# Shaping a minibinder against a DUF721 domain

Let's begin with a phenylalanine, the only one in our target, a bacterial DUF721 domain-containing protein. Its ring sits on a helix, between a leucine-rich stretch and a more polar patch bearing glutamates.

Here is the target: MAKSLGDVLQELLHQYGLAQRVKEFEAMNLWPEVVGEQVAKVSAACDVRDGCLYVEVTNSVWRNELYYMKPEIIAKINRKIGQNLIHDILLV

And here is our starting binder, 92 residues long: SKEEEEIFKDQIKALKKLAKEAKENGKEAIAKLLEAMLELIKSSPEFRELAFRFAKNYIRATGKPSSSDLSPEDFLIVIVSAFLEYLREKNQ

Predicted structure:
């Protein structure tokens, strides 16, 4: 009765009802990697709700720049996750 | 650091509790996976650093005062996410 690591992980996530929340948290943790070190110093992903990634930005110049980068950032995050989880970024 | 040690101790406590509960509920495969993660956090500086960073991100995102305010389910989100990232890095 051999189970793969992936099967047991899915069983664990199903048992606790956490599969969706883990994917959302993964998306949040990808933010620094996707946007790079300079942007990560002035921004932080803080939640995912209804497919929207909430990002706090402490610098108004970078807030404006990130607004125009949304489609590229969304595409990169979803590609790394392997599904179309995020459809918008809300800069707060 | 003191914060790092507190998070590490709380993660171990949570994993031990969850593994015990899984065994008591007849979920032997889940219990073995949780025990493997427990051993990994003790034995791998790389995994411990990931788990620490993800715990800090989670605490910040949820607005909780410290790791002592996280539920076992909160720690599952953190640890499983760190474990998935750890595996991704190993499979470069």
């Amino acid at each position: 009765m051999a189970k793969s690591l992936g099967d047991v992980l899915q069983e664990l996530l199903h048992q606790y009802g956490l599969a969706q929340r883990v994917k959302e948290f993964e998306a949040m943790n990808l933010w620094p990697e996707v946007v790079g070190e300079q942007v990560a110093k002035v921004s932080a992903a803080c939640d995912v709700r209804d497919g929207c990634l909430y990002v706090e930005v402490t610098n108004s110049v970078w807030r404006n720049e990130l607004y125009y980068m949304k489609p590229e950032i969304i595409a990169k995050i979803n590609r790394k996750i392997g599904q179309n989880l995020i459809h918008d970024i809300l800069l707060v | 650091s003191k914060e790092e040690e507190e998070i590490f101790k709380d993660q171990i406590k949570a994993l031990k509790k969850l593994a015990k509960e899984a065994k008591e509920n007849g979920k032997e495969a889940i219990a073995k996976l949780l025990e493997a993660m427990l051993e990994l956090i003790k034995s791998s500086p790389e995994f411990r650093e990931l788990a620490f960073r993800f715990a800090k991100n989670y605490i910040r995102a949820t607005g909780k005062p410290s790791s002592s305010d996280l539920s076992p389910e909160d720690f599952l989100i953190v640890i499983v996410s760190a474990f998935l990232e750890y595996l991704r890095e190993k499979n470069q």

Every structure and outcome we discuss is computed, so treat each as a plausible prediction that no experiment has checked.

At the outset, binder helices 3 and 4 surround that ring, Phe25. Binder helix 2 lies along the target's Val8, Leu9 and Leu12. Each mutant carries substitutions in the binder and is compared with the best design so far, the incumbent.

## 1. A29E

A29E, in helix 2, is predicted to be neutral. Glutamate rests against target Val8 just as alanine does, so the longer, charged side chain finds no new partner. We keep the starting design.

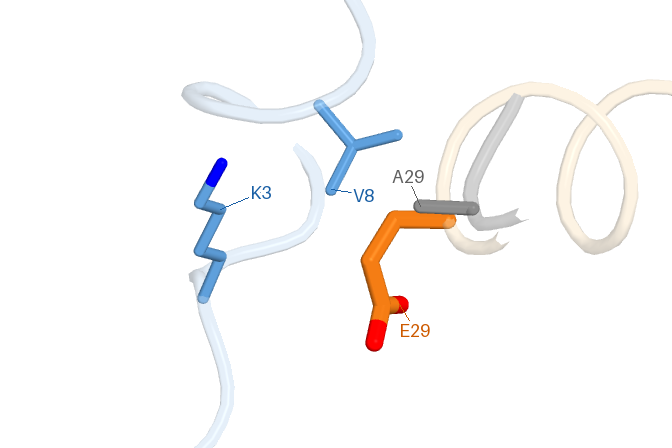
A29E beside target Lys3 and Val8, with the old side chain gray, the new one orange and target residues blue. Here and below, any dashes link polar atoms that lie close in one sampled model; only those that persist from model to model count as bonds in the text.

## 2. Y58R

Y58R, in helix 3, is predicted to diminish binding. Arginine still reaches target Phe25, but it replaces an aromatic ring and brings a positive charge near target Arg21. Repulsion is a likely cost.

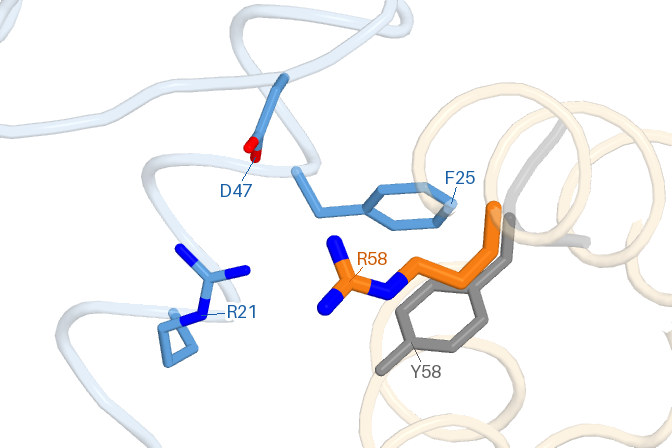
Y58R with target Arg21, Phe25 and Asp47.

## 3. Y58M+V78I

Y58M+V78I is expected to leave binding unchanged. Methionine takes over tyrosine's contact with target Phe25, and in helix 4 isoleucine settles against the ring that valine only grazes. Position 58 may not need to be aromatic, although Ile78 could be masking a loss. The incumbent stays.

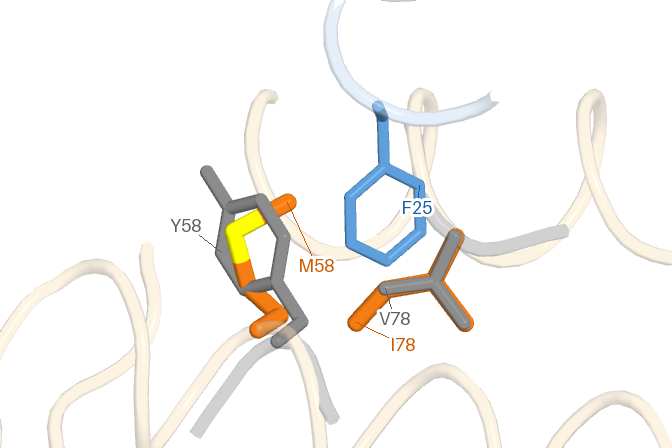
Y58M+V78I around target Phe25.

## 4. I30L+L33M+I77L

I30L+L33M+I77L is expected to be a much weaker binder. In the incumbent, Ile30 and Leu33 cover the target from Val8 to Gln15, while Ile77 nestles among target Leu18, Arg21, Val22 and Phe25. The mutant cannot be placed reliably on the target. All three substitutions remain hydrophobic, so shape may matter, but we cannot single one out.

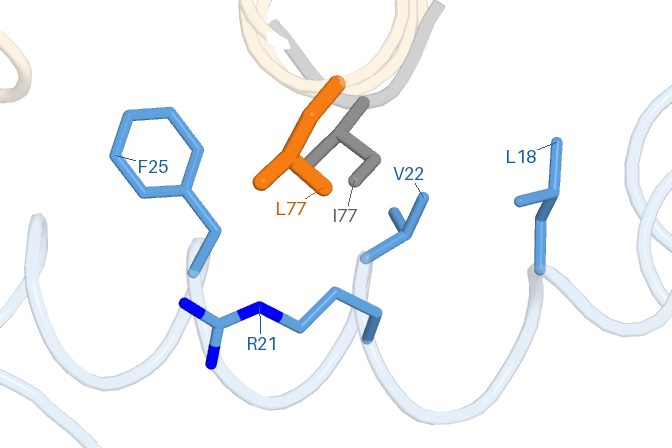
I77L among target Leu18, Arg21, Val22 and Phe25.

## 5. F54D+S81A+L84I

The prediction for F54D+S81A+L84I is neutral. Aspartate stays against target Phe25 and swaps phenylalanine's packing with target Asn29 for a hydrogen bond. In helix 4, Ala81 keeps serine's contact with Phe25, and Ile84 engages target Leu9 and Glu26, which leucine hardly reaches. Gains and losses may cancel, and we carry nothing forward.

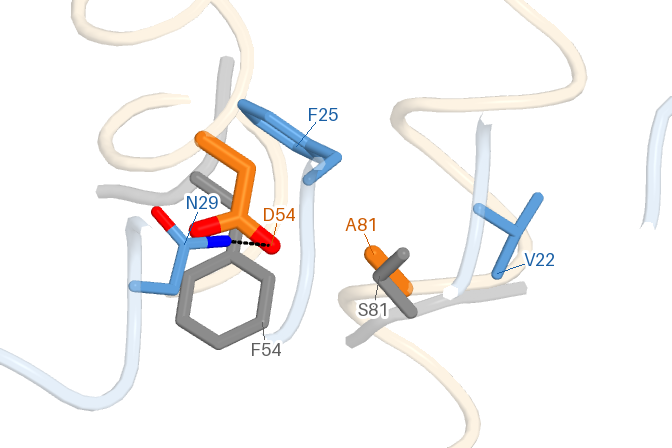
F54D+S81A near target Val22, Phe25 and Asn29.

## 6. I30D+Y58A

I30D+Y58A is predicted to diminish binding sharply. One substitution puts a negative charge where isoleucine meets target Glu11, Leu12 and Gln15; the other removes a ring from beside target Phe25. Either could hurt, and with no trustworthy model of this complex we cannot inspect the new contacts.

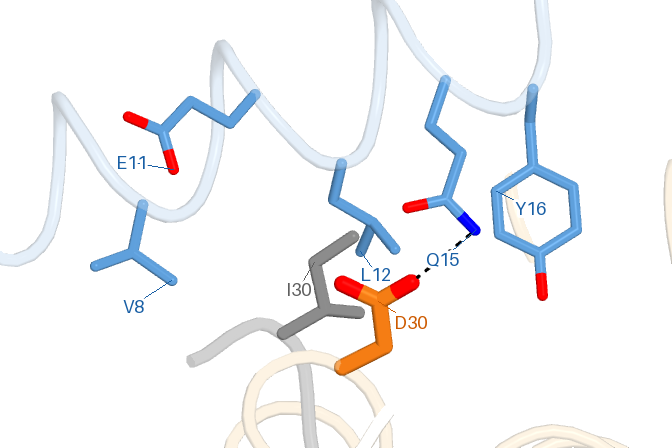
I30D with target Glu11, Leu12, Gln15 and their neighbors.

## 7. I30N+R88N

I30N+R88N is predicted to be strongly deleterious. Asparagine at 30 retains target Leu12 but lets go of Glu11 and Gln15. Position 88, in helix 4, has no lasting target partner before or after. Suspicion falls on the short, polar Asn30, though the pair does not isolate it.

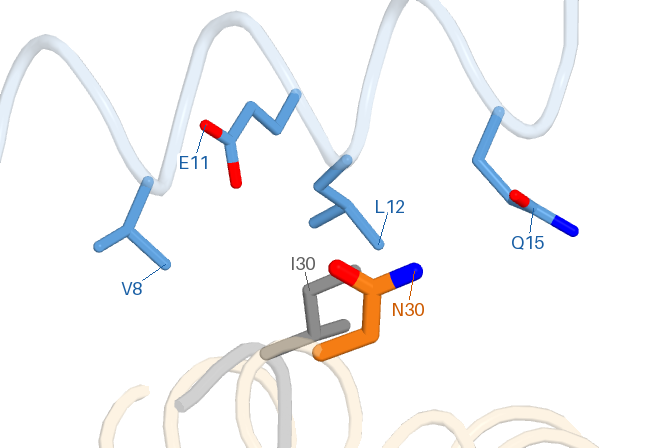
I30N facing target Val8, Glu11, Leu12 and Gln15.

## 8. F54Y+L84I

F54Y+L84I is predicted to boost binding and becomes the incumbent. Tyrosine preserves the aromatic packing against target Phe25 and Asn29, while Ile84 again engages target Leu9 and Glu26. Elsewhere, binder Leu33 picks up target Leu12, and binder Leu87 picks up target Leu5.

Recall that mutant 5 also has Ile84. Perhaps its closer fit pays off when position 54 keeps a ring, but the new hydroxyl could contribute too.

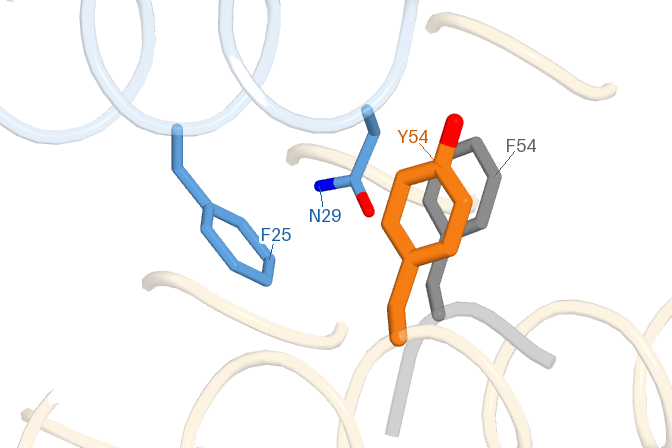
F54Y beside target Phe25 and Asn29.

## 9. L33G

With L33G, we expect a weaker binder. Leucine spans target Val8, Leu9 and Leu12, whereas glycine merely brushes target Leu5. Binder Ala29 and Ile30 lose contacts as well. Binder Met37 now reaches target Leu9, but glycine probably leaves a hollow and loosens helix 2.

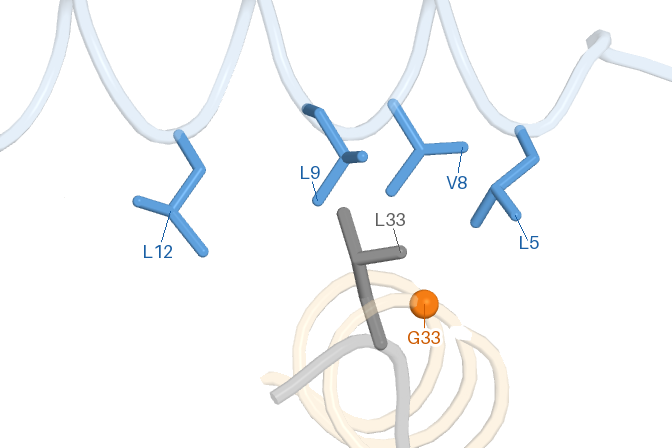
L33G with target Leu5, Val8, Leu9 and Leu12.

## 10. K27P+I30L+F83Y

K27P+I30L+F83Y is expected to be a far weaker binder, and no dependable arrangement of the complex emerges. Proline constrains a loop near target Gln15, leucine changes the branching against target Leu12, and tyrosine adds a hydroxyl where phenylalanine meets target Leu5. Both mutants containing I30L fare badly, which is suggestive, but each has other substitutions.

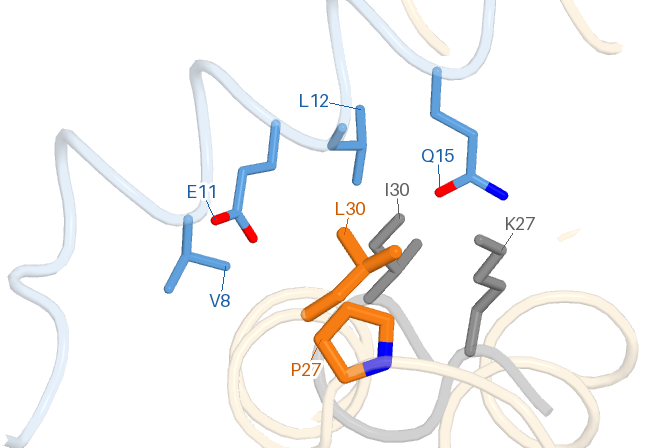
K27P+I30L near target Val8, Glu11, Leu12 and Gln15.

## 11. I30Q+M37R+A61L

I30Q+M37R+A61L is predicted to be neutral. Glutamine keeps target Leu12 and hydrogen-bonds to target Gln15, so position 30 can be polar in this setting. Arg37, like methionine, only skims the target. In helix 3, Leu61 extends alanine's contact with target Met28 to Phe25 and Cys46. But binder Leu33 loses target Leu12, and binder Leu87 loses target Leu5, possibly offsetting the gains. The incumbent stands.

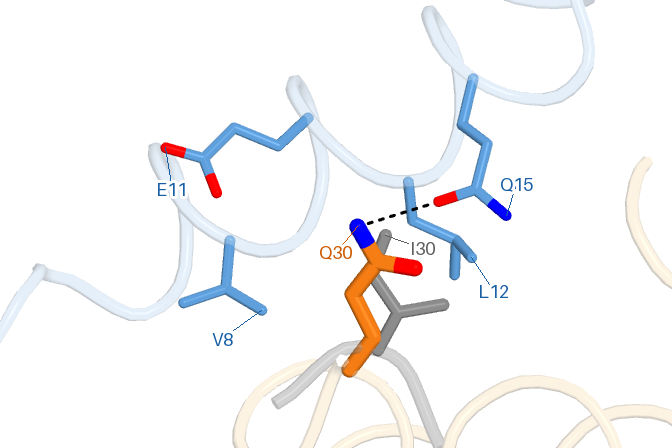
I30Q alongside target Val8, Glu11, Leu12 and Gln15.

## 12. E85Q

E85Q, in helix 4, is predicted to be beneficial. The old glutamate sits close to target Glu33, negative against negative. Glutamine is nearly the same size but uncharged, and its amide donates a hydrogen bond to Glu33. No other contact changes, so trading repulsion for that bond is the likely explanation. We adopt it.

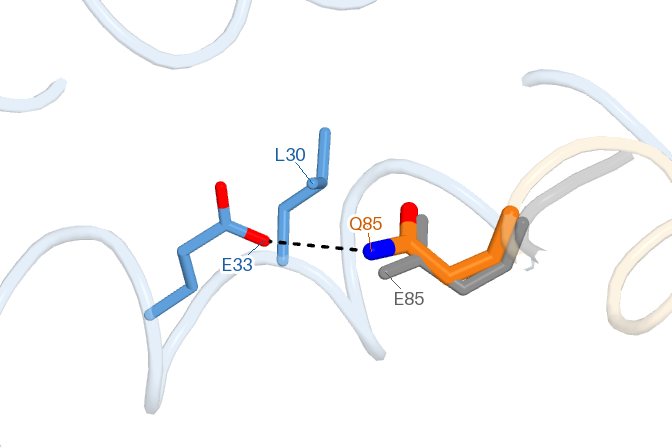
E85Q with target Leu30 and Glu33.

## 13. A31K+Q85R

A31K+Q85R is predicted to diminish binding. Arginine turns the hydrogen bond with target Glu33 into a salt bridge, and position 31 in helix 2 has no consistent target contact either way. These contacts don't explain the loss, and either substitution could be responsible. We keep Gln85.

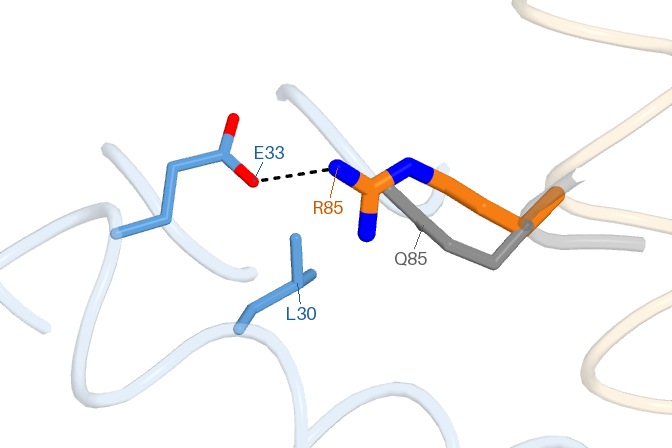
Q85R with target Leu30 and Glu33.

## 14. A29E+I30Q+S81A

A29E+I30Q+S81A is expected to be a stronger binder, and it takes over as incumbent. Glu29 keeps target Val8 and adds Lys3, whose positive charge may suit it. Gln30 holds only target Leu12, giving up Glu11 and Gln15, and Ala81 stays against target Phe25. Along helix 4, Glu73 gains target Tyr16, and Val80 gains target Leu9 and Leu13.

Notice that each substitution has already appeared in a neutral mutant. Together, on this background, they may seat helix 4 better. And because Gln30 sheds the same contacts as Asn30, those losses alone cannot explain mutant 7.

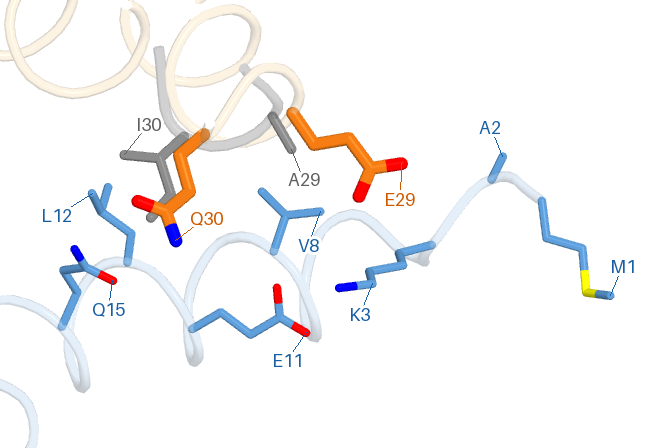
A29E+I30Q with target residues including Lys3, Val8, Leu12 and Gln15.

## 15. V80M+F83I

V80M+F83I, both in helix 4, is predicted to be deleterious. Methionine meets the same target residues as valine: Leu9, Leu13 and Val22. Isoleucine gives up phenylalanine's hold on target Leu5 and scarcely reaches Leu9. Binder Glu73 gains a salt bridge to target Arg21, but binder Glu29 and Leu18 lose their partners. Extra bulk at 80 or the missing ring at 83 may shift the whole fit.

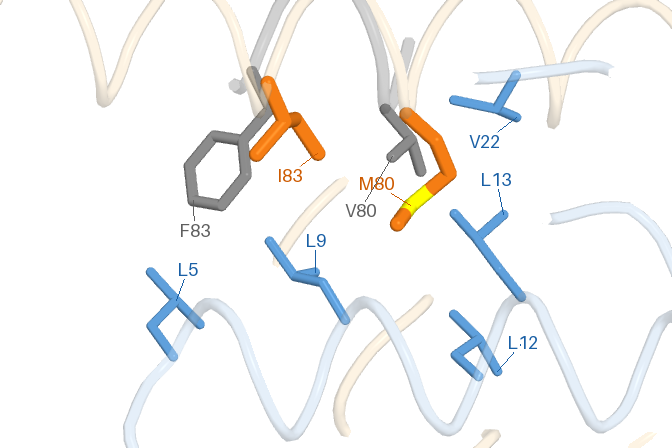
V80M+F83I among target Leu5, Leu9, Leu12, Leu13 and Val22.

## 16. L33V

L33V is predicted to make little difference. Valine reaches target Leu5, Val8 and Leu9, as leucine does. Set beside glycine, this suggests that position 33 needs a hydrophobic side chain but has some latitude in size. Leu33 stays.

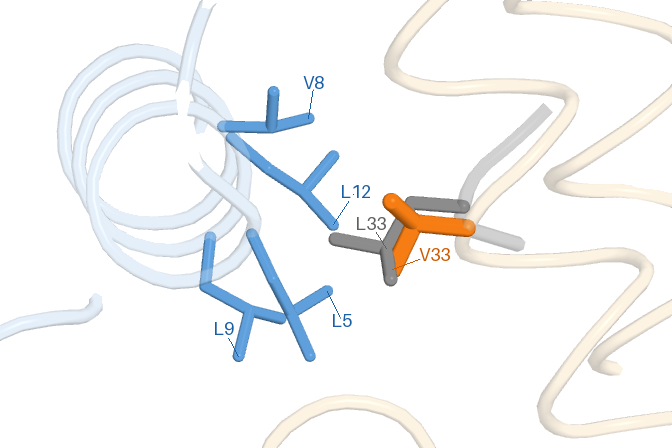
L33V with target Leu5, Val8, Leu9 and Leu12.

## What this target wants

The best design is mutant 14, which carries A29E+I30Q+F54Y+S81A+L84I+E85Q. It is expected to be a much stronger binder than the start, and its interface is modelled with confidence.

Its sequence is: SKEEEEIFKDQIKALKKLAKEAKENGKEEQAKLLEAMLELIKSSPEFRELAFRYAKNYIRATGKPSSSDLSPEDFLIVIVAAFIQYLREKNQ

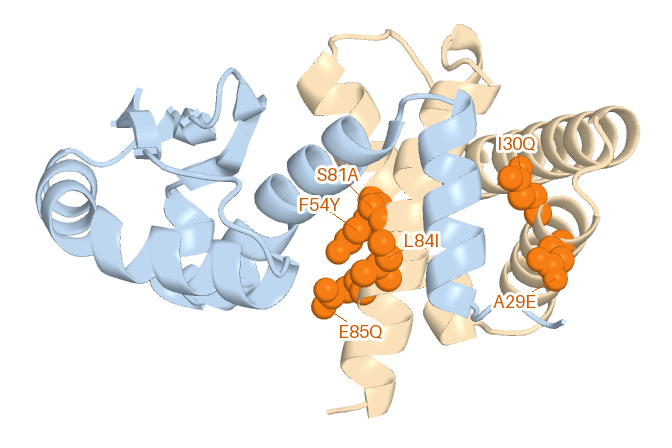
The final complex, with the target pale blue, the binder pale orange and side chains that differ from the start as orange spheres.

The predictions favor enclosing target Phe25, here with binder Tyr54, Asn57, Tyr58, Ile77 and a small Ala81, while Asn57 hydrogen-bonds to target Asn29. They also favor hydrophobic cover for the target's leucine-rich stretch, from leucine or valine at binder position 33, together with Leu34, Leu76, Val80, Phe83 and Ile84.

At the polar edge, the clearest preference is an uncharged hydrogen-bond donor at binder position 85, facing target Glu33. The final model also pairs binder Arg88 with target Glu26 in a salt bridge.

On the binder, the predictions argue against like-charge pairings at 58 and 85, glycine at 33, and the combination V80M+F83I. Position 30 deserves care: isoleucine and glutamine are accommodated, while every mutant with leucine, aspartate or asparagine there is predicted to bind far more weakly, though always in company with other substitutions.